The target was an Lrp/AsnC family transcriptional regulator from Alphaproteobacteria, possibly a single domain of it.

Target sequence: MALVFVQFRCTPGTTYAVADAIWDREVVSEMYSTSGDYDLIAKVYIPDDQDSGHYLSSKLFDIPDIQRTLTTMTFKAF

Starting minibinder sequence: GVRERVWRIGNITVTIVVTKDDDDGHGDVTVIVTVTIDDPPPEDEEDVERVITAINSAEAIAKAILAAQ

Predicted starting complex, target first:
Amino acid sequence: MALVFVQFRCTPGTTYAVADAIWDREVVSEMYSTSGDYDLIAKVYIPDDQDSGHYLSSKLFDIPDIQRTLTTMTFKAF
Amino acid sequence: GVRERVWRIGNITVTIVVTKDDDDGHGDVTVIVTVTIDDPPPEDEEDVERVITAINSAEAIAKAILAAQ
């Protein structure tokens, strides 16, 4: 399993709908609303037999009303 | 010290930050990779492939840096 965090900036007024769509993709282990430049942060585990770019694009990045994503990759847990 | 590289390809920005402990000997290396995508619901298959490639390439570069340590 690879672990990434994805932050989403949503079209104003759509954050709850976008959050519901993200949950329905069944790839997120945790998700929270945030302050600052982004509206949501999601914790995503990527199976080792999956291509990270394809997994994220096919599962998350085609959801409407997302204006920007920021994906942070992780490599080591402490 | 800290070294940062930023690549911009259309609506995609890749940032790789490499931190190496300044202590001598076998100091640890930390790599932080972020990928920012503006308007990510692409309508064009070529744009989808660019996003996929950017994420995969950033991941591969980071893993190579870590493996070389």
């Amino acid at each position: 399993m690879a672990l990434v965090f994805v932050q989403f900036r949503c079209t104003p007024g759509t954050t709850y709908a976008v959050a519901d769509a993200i949950w329905d993709r069944e790839v997120v282990s945790e998700m929270y609303s945030t302050s600052g430049d982004y509206d949501l942060i999601a914790k995503v585990y990527i199976p080792d037999d999956q291509d990270s770019g394809h997994y994220l694009s096919s599962k998350l990045f085609d959801i409407p009303d997302i204006q920007r994503t920021l994906t942070t990759m992780t490599f080591k847990a402490f | 010290g800290v070294r940062e590289r930023v690549w911009r390809i259309g609506n995609i920005t890749v940032t790789i930050v490499v931190t190496k402990d300044d202590d001598d000997g076998h100091g640890d290396v930390t790599v932080i990779v972020t990928v920012t995508i503006d308007d990510p619901p692409p309508e064009d298959e070529e744009d989808v492939e660019r996003v996929i490639t950017a994420i995969n390439s950033a991941e591969a570069i980071a893993k190579a840096i870590l493996a070389a340590q």

All structures, and all judgments of whether a mutation strengthened, weakened or preserved binding, were computed rather than measured.

The I52Y mutant of the binder was predicted to bind less tightly than the parent sequence (the best design so far, here the starting one). In the binder's first helix, I52 lay against target G53 and H54. Tyrosine kept these contacts, but binder I55 lost target F61 and binder K63 lost target F75, suggesting that the larger ring shifted the helix. The mutation was discarded.

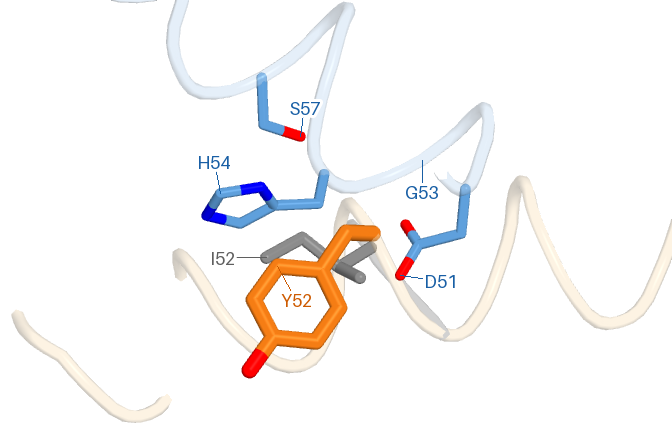
I52Y near target D51, G53, H54 and S57, with the old side chain in gray, the new one in orange and target residues in blue. Each close-up shows one of several predicted models, with close polar atoms joined by dashes; the discussion ignores those that don't recur across predictions.

Under I37V, the modelled interface became neither stronger nor weaker. I37, in the binder's third strand, formed a backbone hydrogen bond with target T69 and touched target F61. The shorter valine kept the bond but no longer reached F61, so that contact appeared dispensable. The parent sequence was retained.

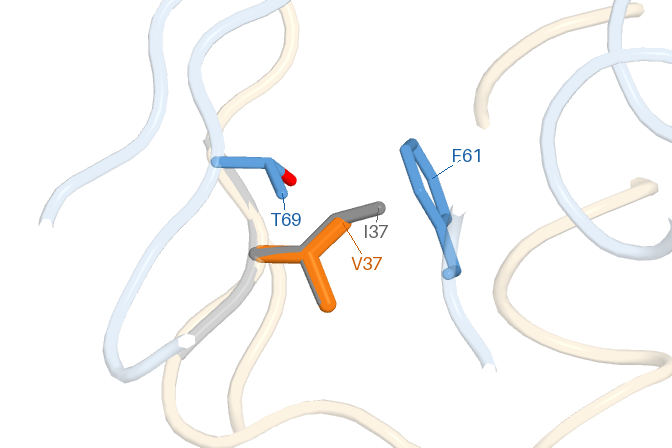
I37V with target F61 and T69.

I37W was computed to be strongly destabilizing for binding and was dropped. Tryptophan preserved the backbone bond and rested against both F61 and T69 of the target. Nearby, binder T36 moved from target R68 to L70 and binder P40 lost target I66, although binder I52 gained target S57. The indole may have been too bulky to fit without displacing the strand.

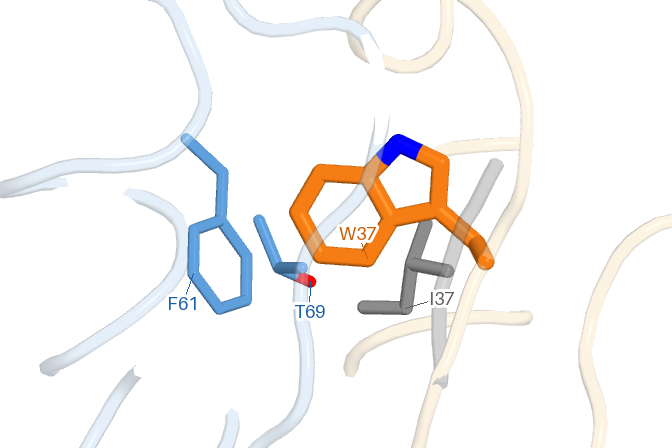
I37W with target F61 and T69.

The P41L mutant was predicted to bind about as tightly as the parent sequence, which stayed in place. P41, in the loop after the third strand, touched target D62. Leucine instead reached the hydrophobic target residues F61 and I66, while binder P40 lost I66 and binder D39 gained side-chain contact with target Q67. These exchanges may have roughly cancelled.

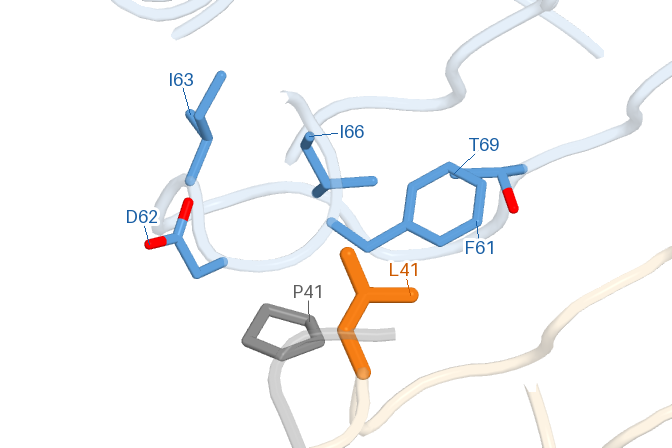
P41L with target F61, D62, I63, I66 and T69.

With L66D, the computed strength of the interface was essentially unchanged, and the mutation was not adopted. Both leucine and aspartate at this helix position touched target F75, and neighboring contacts with target M73 and F75 were redistributed among other binder residues. Tolerance of a charge suggested that the position did not depend on hydrophobic burial.

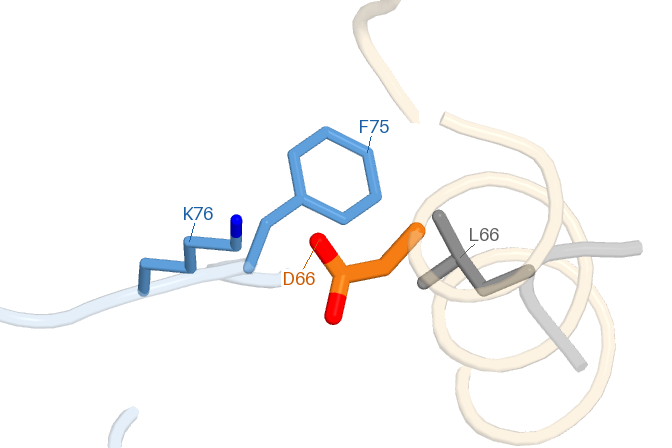
L66D with target F75 and K76.

I52F was predicted to destabilize binding and was set aside. Phenylalanine retained the contacts of isoleucine with target G53 and H54 and added S57, but binder I55 again lost target F61. Since tyrosine had behaved similarly, the likely problem was the aromatic ring itself rather than the hydroxyl group.

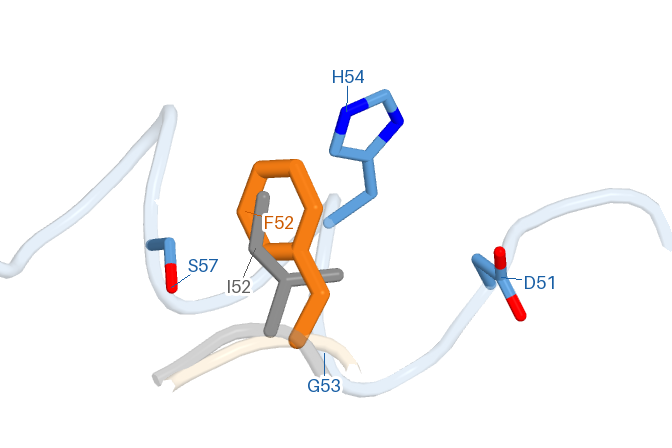
I52F with target D51, G53, H54 and S57.

The A62P mutant was expected to bind more weakly than the parent sequence and was not kept. Proline touched target F75 as alanine had, while contact with target M73 passed from binder E59 to binder A58. Proline cannot donate a backbone hydrogen bond and probably distorted the helix.

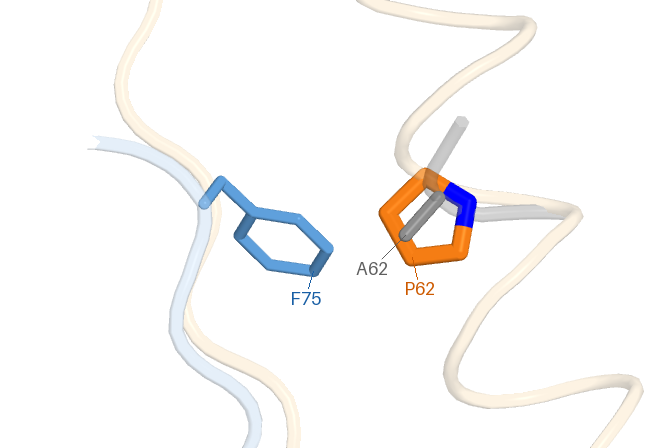
A62P with target F75.

Under D38P, the modelled interface became much weaker, so the parent sequence stood. D38, at the end of the third strand, formed a salt bridge with target R68, whereas proline only grazed target Q67 and R68. Loss of the charge pair was a plausible cause, though proline's constrained backbone may also have contributed.

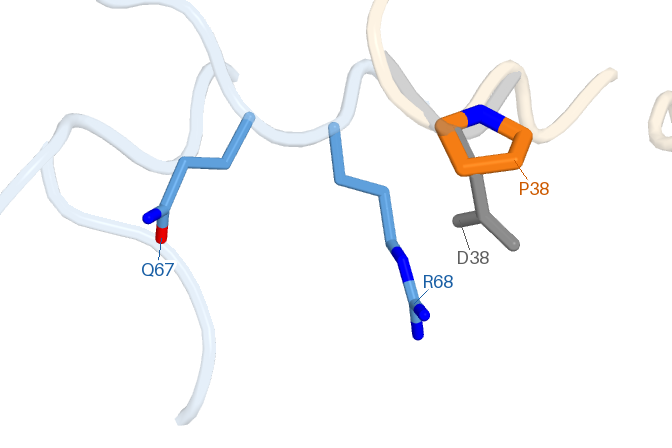
D38P with target Q67 and R68.

I37H was computed to stabilize binding and became part of the parent sequence. Like valine, histidine kept the backbone bond to target T69 and gave up contact with F61. Binder I52 gained target S57, while binder P40 and P41 lost target I66 and D62, respectively. These contacts did not explain the gain, although a polar ring smaller than tryptophan's may have suited this site.

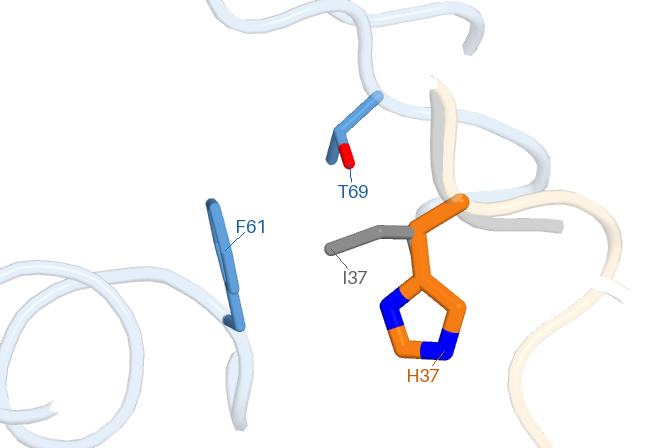
I37H with target F61 and T69.

The D39S mutant was predicted to bind less tightly than the new parent sequence and was rejected. Serine kept the backbone hydrogen bond that this loop position made with target Q67 and also packed against that residue. Binder I12 and H37 gained contact with target F61, including a hydrogen bond from H37 to its backbone. However, binder T34, T36 and V51 lost target T72, R68 and F61, respectively, and these losses along the strand and helix may have outweighed the gains.

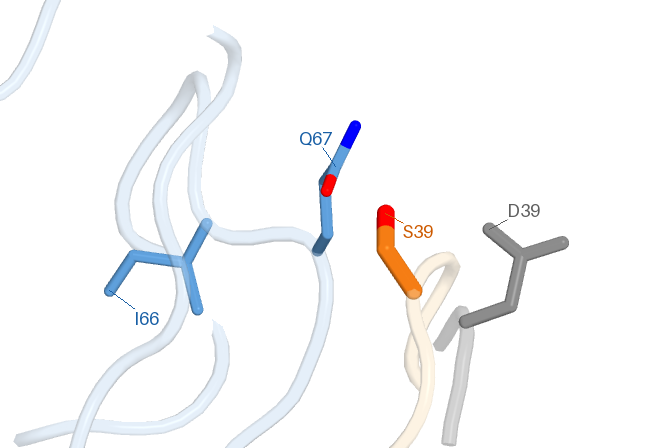
D39S with target I66 and Q67.

With P42F, the computed interface weakened sharply, and the mutation was abandoned. Binder P42 had made no persistent contact with the target, whereas phenylalanine reached target F61. The added contact did not account for the result; the loop may have relied on proline's rigidity or lacked room for the ring.

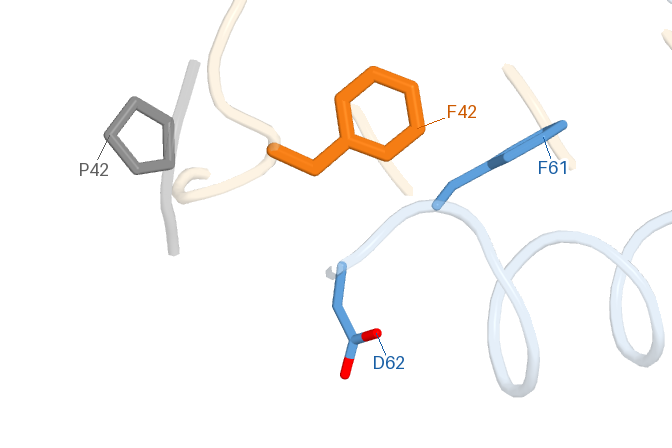
P42F with target F61 and D62.

L66F was predicted to be destabilizing for binding and was not carried forward. Phenylalanine touched target F75 just as leucine had, and binder I55 gained target L56. The contacts offered no clear explanation, but given the earlier tolerance of aspartate, size may have mattered more here than hydrophobicity.

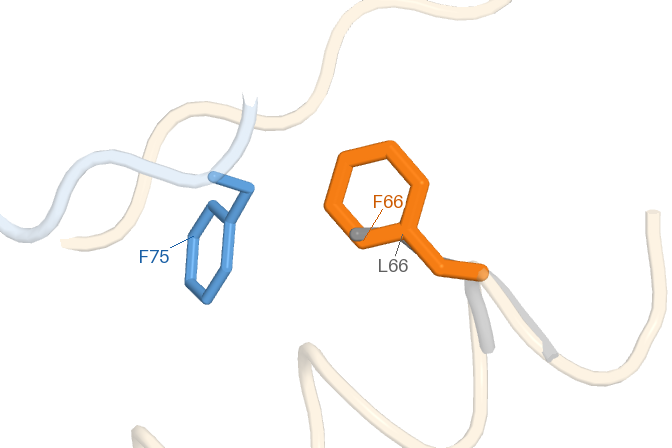
L66F with target F75.

The A58I mutant was expected to bind far less tightly than the parent sequence and was discarded. A58, in the binder's first helix, only brushed target M73, whereas isoleucine packed against it. Binder V33, I55 and E59 already surrounded this methionine, so a larger, branched side chain probably crowded the site.

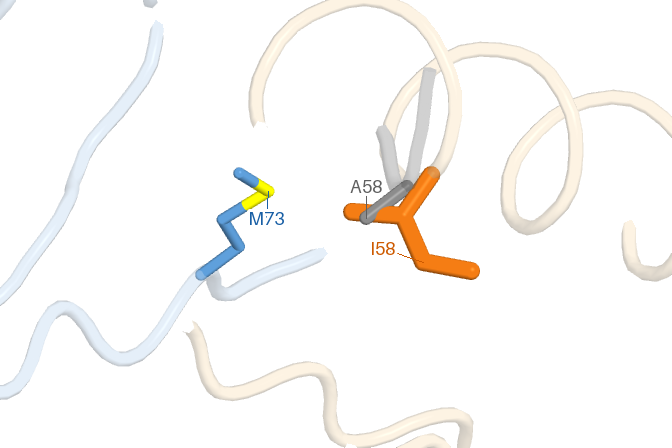
A58I with target M73.

Under N56T, the modelled interface stayed about as strong, and the parent sequence was left unchanged. From the same helix, threonine reproduced the hydrogen bonds of asparagine to target D51 and to the backbone of target G53, as well as its packing on D51. Binder I55 also gained target L56. Either small polar side chain appeared able to fill this role.

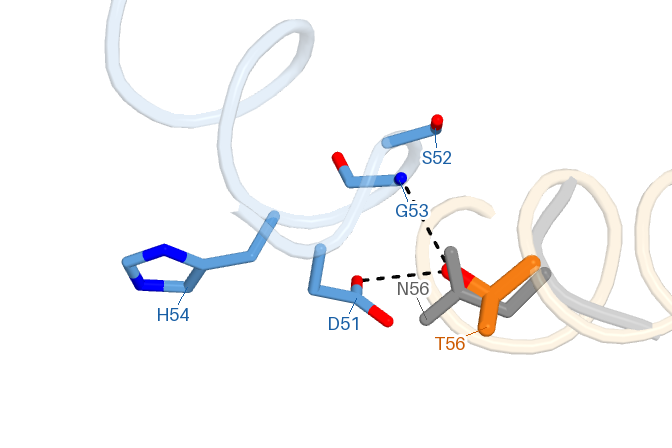
N56T with target D51, S52, G53 and H54.

V33I was computed to destabilize binding and was dropped. V33, in the third strand, formed a backbone hydrogen bond with target M73 and nestled against both M73 and F75. Isoleucine kept the interactions with M73 but lost F75, suggesting that even one extra carbon disturbed the fit.

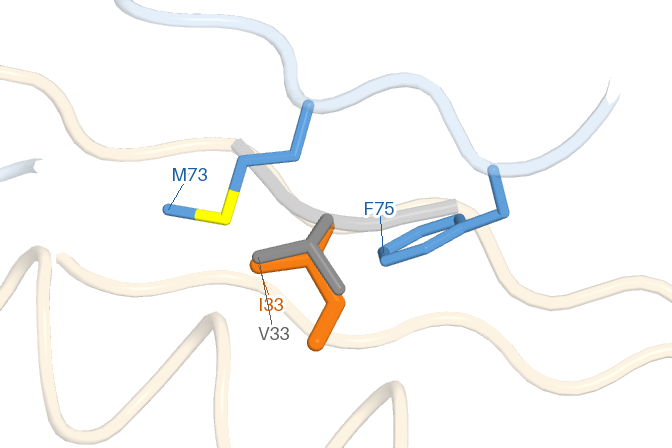
V33I with target M73 and F75.

The P41K mutant was predicted to bind more tightly than the parent sequence, and the mutation was kept. In the I37H background, neither proline nor lysine at this position touched the target consistently. Instead, binder P40 gained target I66 and Q67, and binder P42 gained target D62. The benefit was probably indirect, with lysine letting the flanking prolines settle against the target. Leucine had been neutral in the earlier background, so removing proline was not necessarily sufficient.

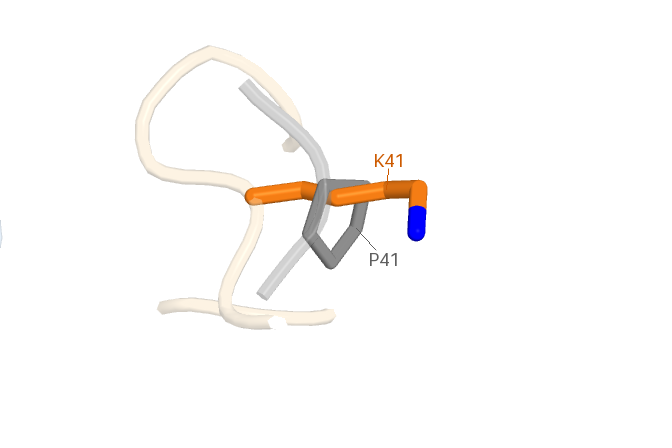
P41K, with no target residue close enough to be drawn.

The best design overall carried I37H+P41K. It was predicted to bind more tightly than the starting design, and its interface was modelled with confidence.

Final sequence: GVRERVWRIGNITVTIVVTKDDDDGHGDVTVIVTVTHDDPKPEDEEDVERVITAINSAEAIAKAILAAQ

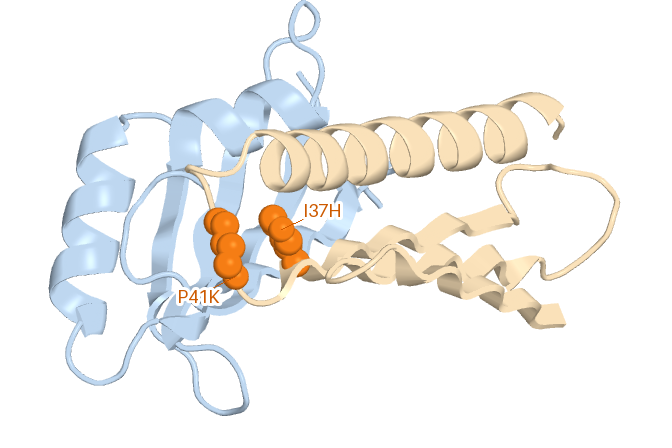
The final complex, with the target in pale blue, the binder in pale orange and side chains differing from the start as orange spheres.

For this target, the predictions favored a binder that paired with its exposed strand, with backbone hydrogen bonds from binder positions 33, 35, 37 and 39 to target M73, T71, T69 and Q67. Along this stretch they favored valine at 33, histidine at 37, aspartate at 38 opposite target R68, and aspartate over serine at 39. In the following loop, lysine at 41 between prolines at 40 and 42 was preferred.

The binder's helix supplied the rest of the modelled interface. V51 and I55 covered target F61, an aliphatic residue at 52 lay against target G53 and H54, a small hydrogen-bonding residue at 56 engaged target D51, and E59 bonded to target S52. Alanine was preferred to the alternatives tried at 58 and 62, beside target M73 and F75, while position 66 accepted leucine or aspartate. The predictions disfavored proline at 38 or 62 and added bulk at close-fitting sites: tryptophan at 37, aromatic residues at 42, 52 or 66, and isoleucine at 33 or 58. Extra hydrophobic contact alone was a poor guide to predicted binding.